A binder for this site on 7,8-dihydroneopterin aldolase from Sphingomonadaceae faces a mixed chemical problem. The surface is largely helical, with small alanines and greasy side chains lying beside charged ones. Covering the nonpolar parts means displacing water without leaving a buried charge unpaired.

Target sequence: MTRSIAAVPAPEAGLMVETTRLFVRGLEVMASIGVYPQEKQAPQRLVIDVDMDIAPVDSDSIGATFDYDHVRTAVEAVIAQGHHDLIETFARHVGERLFALGALRALRIRIEKPAALAPYAQAAGVELCLRAR

Starting binder, a 92-residue minibinder: GLEEIKEEADEILNEFRKMFFSEMYKGRLSPEVKKLAREVFDEEIEVLIALNAGDEEETEKEFKKFKKAFEEFKKAFEKEMKENKKKEKKKQ

Predicted structure:
């Protein structure tokens, strides 16, 4: 009886995938965030970018990759936790939920508050770079 | 098995998301309903962890908890929506 793993193909000569990075760009959500009293009264728009480093995909199937829709769900779960004073804390909680799913080597989460310095700036925000230990 | 649970969990999550976020930003959800919503999200991630591990027994266990959490949320949510309609009629 021949096992399928005995036929594992050799790496292709000349080319190999060095890294694979999935991403979500421009995810817009409304969240209760900020230290000022007026920020505690109403949610504000956040714009979120996420980069996710994974192992190279080795088959043409959804199970061989990470589902980037998990980003939306993780963000929504953190929104449901309630008010966060700091966007750094919000970003850390999103990162923790995504890493808990496994399969991520590294994560970059950028969160922008477009209204924070309006009209003087397009946005202010935070970028967290996280990696698995 | 695992594929069927994943599909059913995705359907429940989509229904839950529509219910919760349709009302969250209107400011009409009580702390009780919000707490139950957090529990739905907390159970959902446990289902995903078990699915990603390929652990059929753990996935079935967590999926039962996820469905129960959603049912409790849905019951409380629907009760609260009925109460909100009554309050709006009295104001008019």
């Amino acid at each position: 009886m021949t096992r399928s793993i005995a036929a594992v193909p050799a790496p292709e000569a000349g080319l190999m995938v060095e890294t694979t990075r999935l991403f979500v760009r421009g995810l817009e959500v409304m969240a209760s965030i900020g230290v000022y009293p007026q920020e505690k009264q109403a949610p504000q728009r956040l714009v979120i970018d996420v980069d996710m480093d994974i192992a190279p995909v080795d088959s043409d199937s959804i199970g061989a990759t990470f589902d980037y829709d998990h980003v939306r769900t993780a963000v929504e779960a953190v929104i449901a936790q309630g008010h966060h004073d700091l966007i750094e804390t919000f970003a850390r909680h999103v990162g923790e939920r995504l890493f808990a799913l496994g399969a991520l080597r590294a994560l970059r989460i950028r969160i922008e508050k477009p209204a924070a310095l309006a009209p003087y700036a397009q946005a202010a925000g935070v970028e967290l770079c996280l990696r698995a230990r | 098995g695992l594929e069927e649970i994943k599909e059913e969990a995705d359907e429940i999550l989509n229904e839950f998301r529509k219910m919760f976020f349709s009302e969250m930003y209107k400011g009409r959800l009580s702390p009780e309903v919000k707490k139950l919503a957090r529990e739905v999200f907390d159970e959902e991630i446990e289902v995903l962890i078990a699915l990603n591990a390929g652990d059929e027994e753990e996935t079935e266990k967590e999926f039962k908890k996820f469905k129960k959490a959603f049912e409790e949320f849905k019951k409380a949510f629907e009760k609260e929506m009925k109460e909100n309609k009554k309050k709006e009629k009295k104001k008019q």

The binder meets the target with two helices. Helix 1 runs past target residues E76, I79 and M30, while helix 2 reaches from A80 across R97 to L101. Each mutant is compared with the reference, the best design so far. All structures and outcomes here are computed predictions, and none is a laboratory measurement.

## Mutant 1: F41M

Problem: The binder's F41, in helix 2, rests on target E76, A77 and A80, and its backbone hydrogen-bonds to R97. If you try F41M, what do you anticipate for predicted binding?

Solution: A large decline, so the reference stays. The mutant cannot be placed on the target with confidence. A flexible methionine probably covers this alanine-rich patch less well than a flat ring.

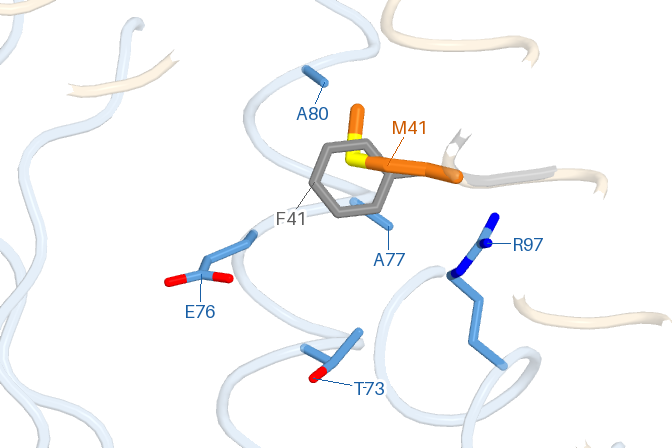
F41M, laid onto the earlier pose, with the old side chain gray, the new one orange and target T73, E76, A77, A80 and R97 blue. Throughout, dashed lines are the polar contacts of just the one model drawn; a bond that most other predictions lack is treated as absent in the text.

## Mutant 2: E44Y

Problem: The binder's E44, in helix 2, only grazes target T73. Before E44Y goes on an order sheet, does it hurt predicted binding?

Solution: No, it helps, and this mutant becomes the reference. Y44 settles against T73, although the hydrogen bond from the binder's F41 backbone to target R97 disappears. The ring likely covers the threonine's methyl group better than a carboxylate can.

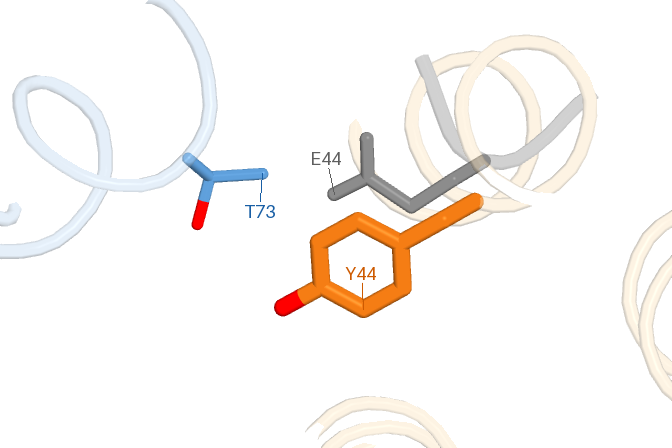
E44Y beside target T73.

## Mutant 3: F21E

Problem: The binder's F21, in helix 1, lies against target E76. Is predicted binding lower or higher after F21E?

Solution: Much lower, with no reliable binding arrangement, and the mutation is dropped. It plausibly removes nonpolar cover while bringing a negative charge up to another glutamate.

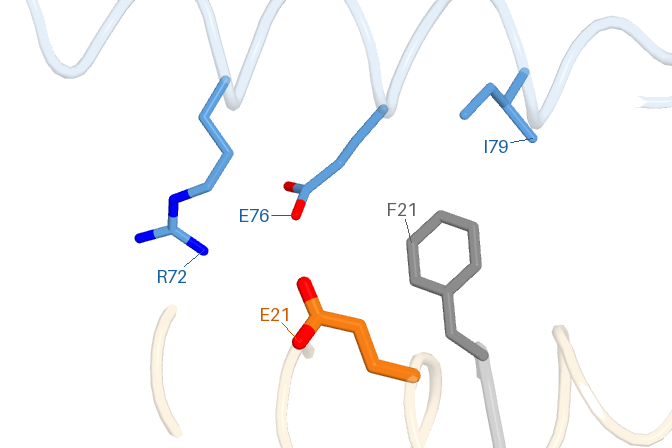
F21E with target R72, E76 and I79.

## Mutant 4: R17Q

Problem: The binder's R17, in helix 1, forms a salt bridge with target E76 and leans on both E76 and R72, despite sharing the latter's charge. What would you expect the prediction to show for R17Q?

Solution: A steep decline, and R17 stays. The mutant's position on the target is uncertain. Neutral, shorter glutamine cannot make the salt bridge, which seems to matter more than relief from the neighbouring positive charge.

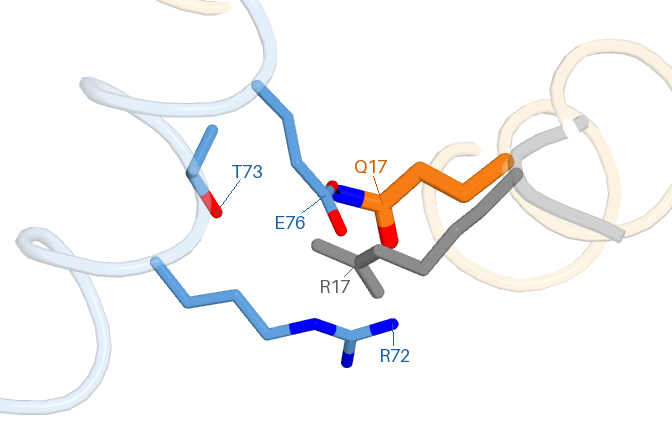
R17Q with target R72, T73 and E76.

## Mutant 5: I49L

Problem: The binder's I49, in helix 2, touches target L101. Would I49L harm predicted binding?

Solution: Yes, it suffers, so isoleucine is kept. L49 still touches L101, and the contacts do not explain the difference between these isomers.

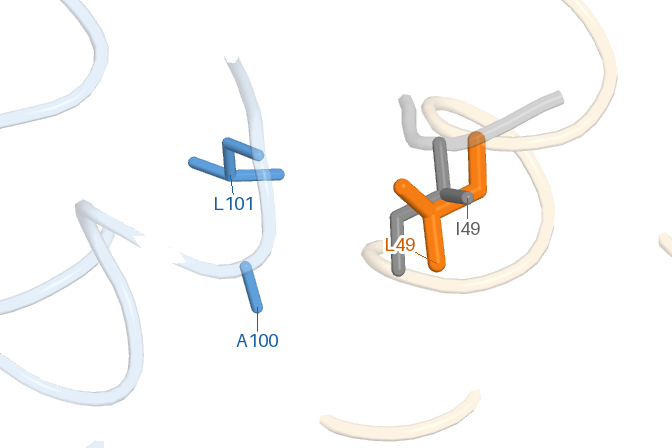
I49L with target A100 and L101.

## Mutant 6: R38Y

Problem: The binder's R38, in helix 2, lies across target A80 and Q81. Does predicted binding fall or rise with R38Y?

Solution: It falls, and the reference is unchanged. Y38 keeps the contact with Q81 but leaves A80. Arginine's long, flexible chain may reach over that alanine more easily than a rigid ring.

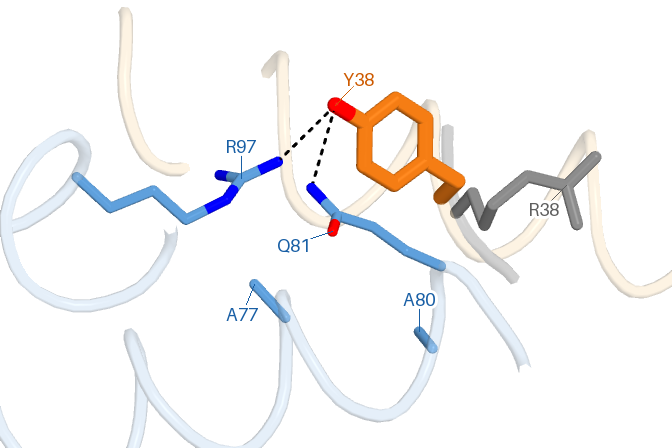
R38Y with target A77, A80, Q81 and R97.

## Mutant 7: F41W

Problem: The binder's F41 sits on target E76, A77 and A80. If you enlarge the ring with F41W, what predicted outcome do you anticipate?

Solution: A large decline, with no trustworthy model of the complex, so F41 remains. Being aromatic is apparently not enough, and the larger ring may not fit where phenylalanine does.

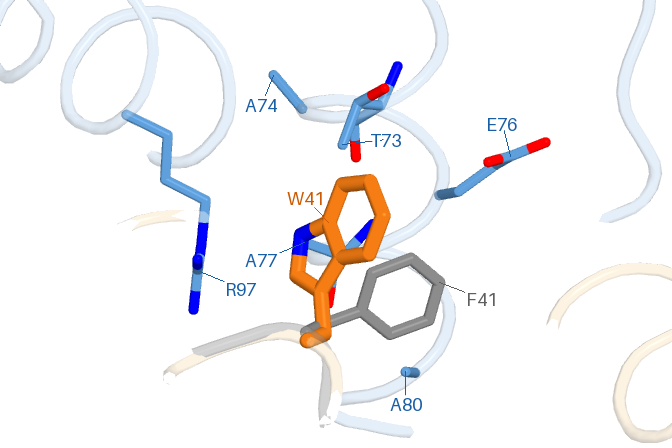
F41W, laid onto the earlier pose, with target T73, A74, E76, A77, A80 and R97.

## Mutant 8: F41G

Problem: F41G removes the binder side chain that covers target E76, A77 and A80. Does that hurt predicted binding?

Solution: Yes, severely, and the mutant is set aside. It has no dependable placement on the target. Glycine presumably leaves the patch bare and may also loosen the binder's helix.

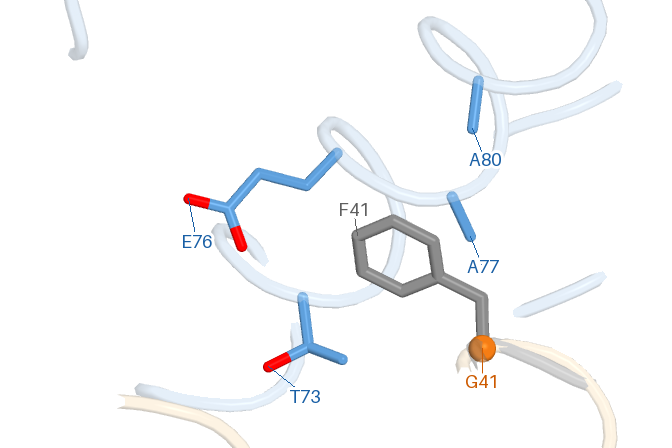
F41G, laid onto the earlier pose, with target T73, E76, A77 and A80.

## Mutant 9: F21M

Problem: The binder's F21 rests against target E76. Is predicted binding lower or higher after F21M?

Solution: Higher, and the new reference carries F21M along with E44Y. M21 keeps the E76 contact and also reaches I79. Elsewhere, the binder's F41 regains its backbone hydrogen bond to target R97, while its Y25 loses both a hydrogen bond to the target's M30 backbone and contact with P43. Methionine is uncharged, unlike the glutamate tried here, and its flexibility probably lets it follow the surface more closely than phenylalanine.

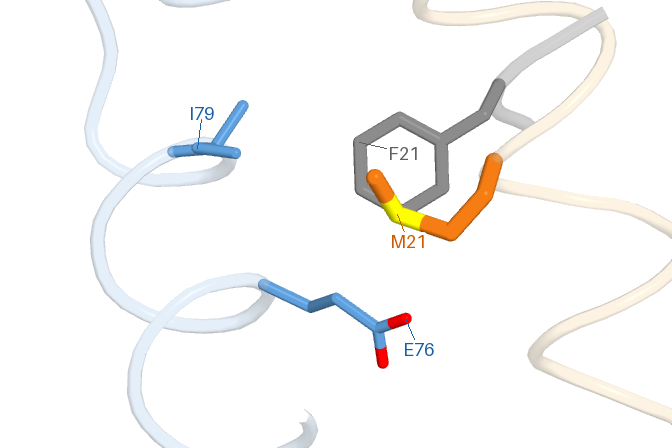
F21M with target E76 and I79.

## Mutant 10: L48T

Problem: The binder's L48, in helix 2, nestles against target H70 and L101. What do you anticipate for predicted binding with L48T?

Solution: A decline, so L48 stays. T48 touches the same residues, leaving the contacts alone unable to account for the loss. A shorter, more polar side chain may cover them less fully.

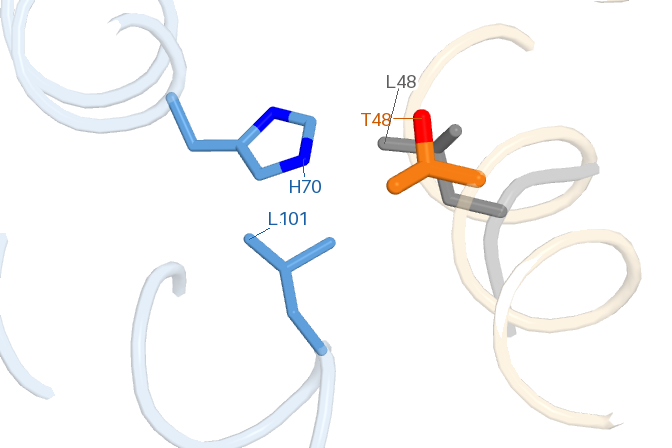
L48T with target H70 and L101.

## Mutant 11: L13H

Problem: The binder's L13, in helix 1, makes only glancing contact with target T73. Before ordering L13H, would you expect it to hurt in the prediction?

Solution: Yes, badly, and leucine is retained. No convincing bound arrangement emerges. So light a contact hardly explains this, though L13 may help hold the binder's own helices together.

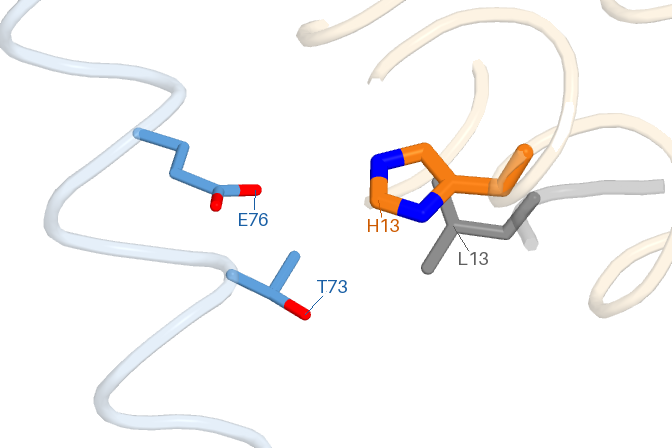
L13H with target T73 and E76.

## Mutant 12: R38Y

Problem: The binder's R38 still touches target A80 and Q81, but the reference now includes M21. In this setting, is predicted binding lower or higher after R38Y?

Solution: Much lower, and R38 stays. Y38 lies against Q81 and R97 and hydrogen-bonds to both, yet again leaves A80. New hydrogen bonds evidently need not mean a better design. Losing A80 is common to both tyrosine mutants, but does not explain why this drop is larger.

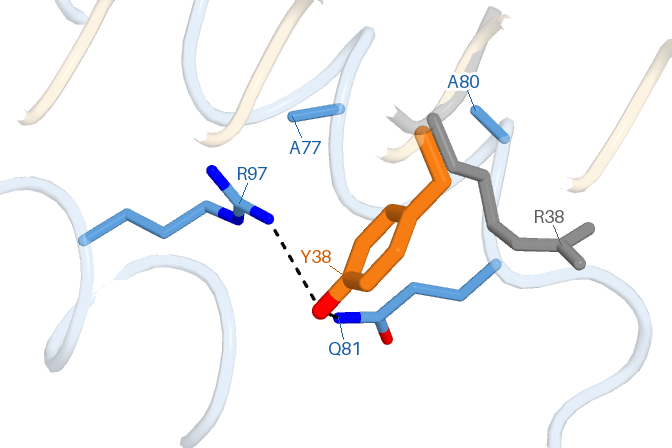
R38Y with target A77, A80, Q81 and R97.

## Mutant 13: F41V

Problem: The binder's F41 now spans target T73, E76, A77 and A80, with its backbone hydrogen-bonded to R97. If you try F41V, what predicted outcome do you anticipate?

Solution: A sharp decline, leaving the reference as it is. The complex cannot be modelled with confidence. Valine is nonpolar but probably too short to span the patch, and its branching is less comfortable in a helix.

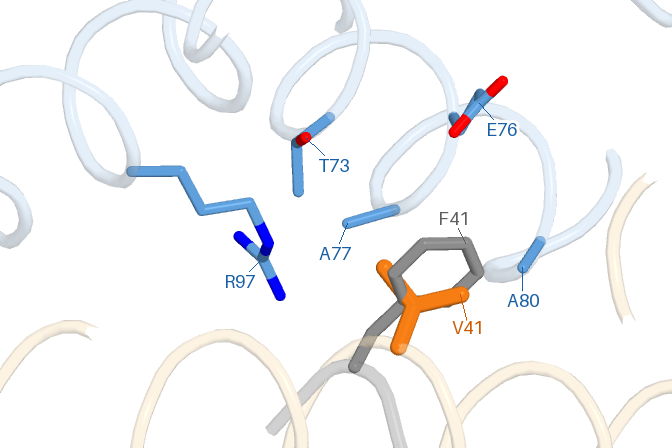
F41V with target T73, E76, A77, A80 and R97.

## Mutant 14: F41R

Problem: The binder's F41 covers the target from T73 to A80, including acidic E76, and bonds to R97 through its backbone. Does F41R damage predicted binding?

Solution: Yes, greatly, and it is not kept. With the mutant's placement uncertain, there is no evidence of pairing with E76. Arginine would likely put a charge over the alanines and close to the target's own R97.

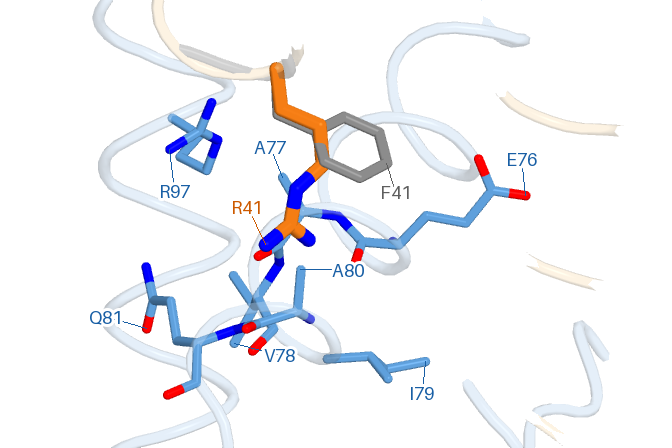
F41R, laid onto the earlier pose, with target E76, A77, V78, I79, A80, Q81 and R97.

## Mutant 15: Y25M

Problem: The binder's Y25, in helix 1, rests on M30 in a target strand. Is predicted binding weaker or stronger after Y25M?

Solution: Much weaker, without a credible bound model, so Y25 remains. Its hydrogen bond to M30 is already absent in the reference, which suggests that the ring's broad face is what methionine fails to replace.

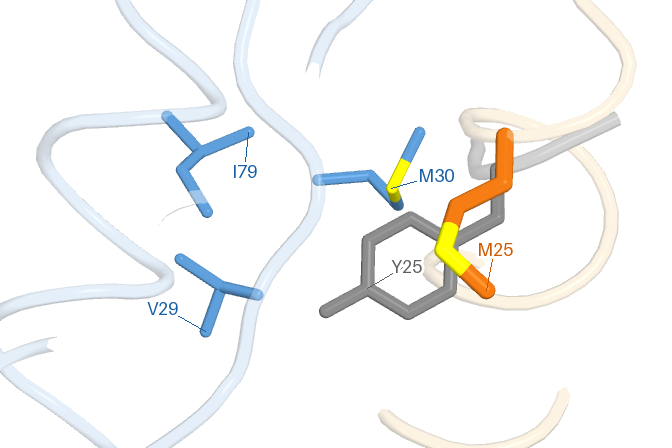
Y25M with target V29, M30 and I79.

## Mutant 16: F41Q

Problem: The binder's F41 lies over target T73, E76, A77 and A80, its backbone bonded to R97. What do you expect of predicted binding with the neutral, polar substitution F41Q?

Solution: A large decline, and phenylalanine stays. The way this mutant would sit is unresolved. An amide likely gains little from alanines, and the losses with smaller, larger, flexible and charged residues together suggest a need for phenylalanine's particular shape.

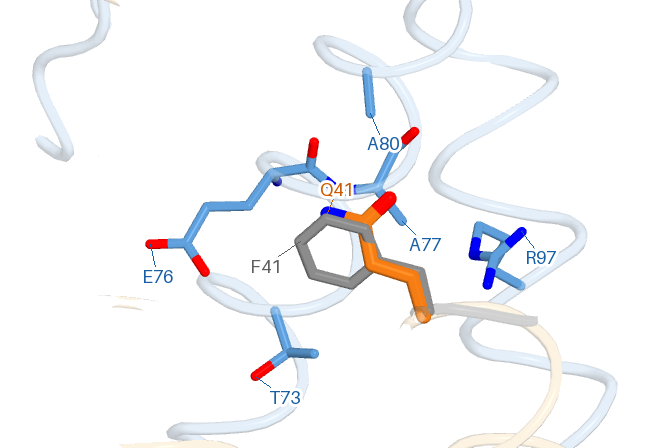
F41Q, laid onto the earlier pose, with target T73, E76, A77, A80 and R97.

## Mutant 17: N52L

Problem: The binder's N52, in helix 2, hydrogen-bonds to the backbone of target L101. Would N52L set predicted binding back?

Solution: Yes, a long way, so N52 is kept. The prediction finds no secure placement. Leucine is similar in size but has no side-chain group for hydrogen bonding, so it probably deprives that stretch of target backbone of a partner.

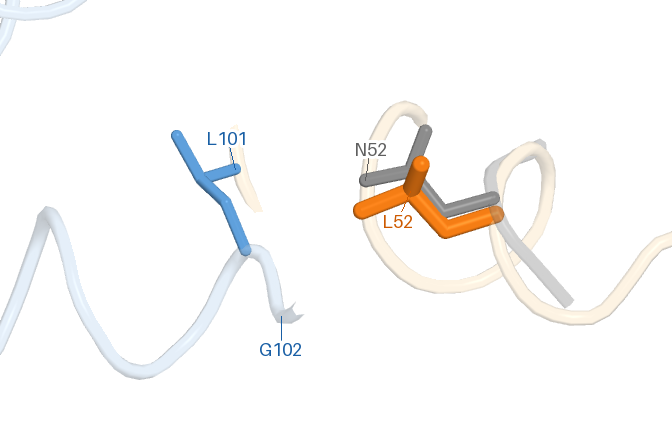
N52L, laid onto the earlier pose, with target L101 and G102.

## Mutant 18: I45W

Problem: The binder's I45, in helix 2, touches target R97 and L101. Is predicted binding lower or higher after I45W?

Solution: Much higher, and I45W joins E44Y and F21M in the reference. W45 keeps both contacts, extends to T73 and A74, and hydrogen-bonds to the backbone of R97. The indole appears to fill space between the target's helices that isoleucine leaves open, while its NH finds a polar partner.

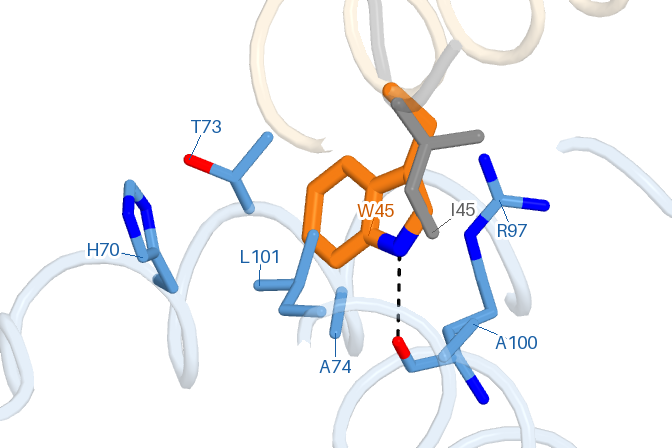
I45W with target H70, T73, A74, R97, A100 and L101.

## Mutant 19: R38H

Problem: In this reference the binder's R38 touches target A80. If you try R38H, what do you anticipate for predicted binding?

Solution: A decline, so arginine stays. H38 touches Q81 instead of A80. As with tyrosine, a ring seems unable to reproduce arginine's reach over the alanine, although losing the positive charge could also contribute.

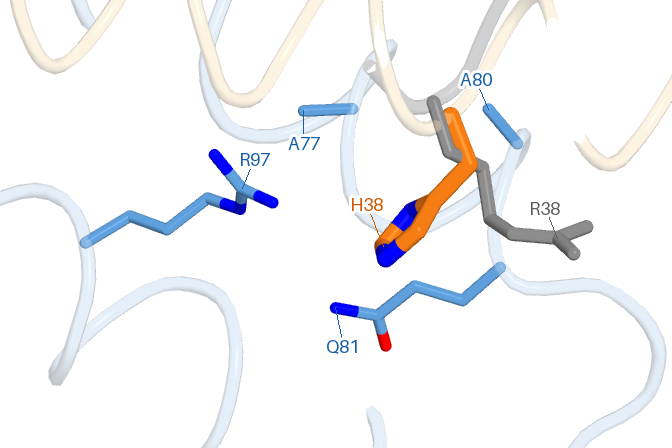
R38H with target A77, A80, Q81 and R97.

## What this target wants

The best design is mutant 18, which carries F21M, E44Y and I45W. Its interface is modelled with confidence, and it is predicted to bind far better than the starting binder.

Final binder sequence: GLEEIKEEADEILNEFRKMFMSEMYKGRLSPEVKKLAREVFDEYWEVLIALNAGDEEETEKEFKKFKKAFEEFKKAFEKEMKENKKKEKKKQ

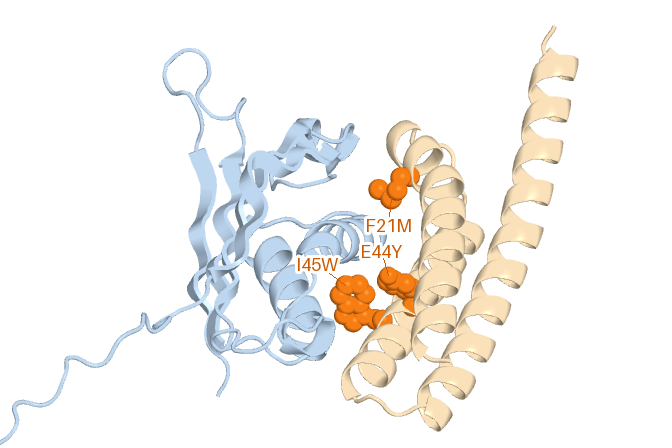
The whole final complex, with the target pale blue, the binder pale orange and the side chains that differ from the start as orange spheres.

On binder helix 2, the predictions favor nonpolar side chains matched closely to the space available. Position 41 needs phenylalanine over the target's A77 and A80. Position 45 gains most from tryptophan, which bridges T73 and A74 to R97 and L101, and position 44 benefits from tyrosine against T73. Around target L101, the binder does best with L48, I49 and the backbone-binding amide of N52. At the other end, its R38 is preferred over A80.

On binder helix 1, the predictions favor arginine at 17 to pair with target E76, flexible methionine at 21 against E76 and I79, and tyrosine at 25 against M30. Leucine at 13 is worth keeping despite its slight contact. The binder's F20 and M24, on target A80 and I79, and its D42 salt bridge to R97 persist in the final model but are untested by mutation.

The predictions argue against replacing F41, placing an acid at 21 beside target E76, putting tyrosine or histidine at 38, or shortening L48 to threonine. They also favor preserving the polar pairings of R17 and N52, and adding bulk only where the target appears to have room for it.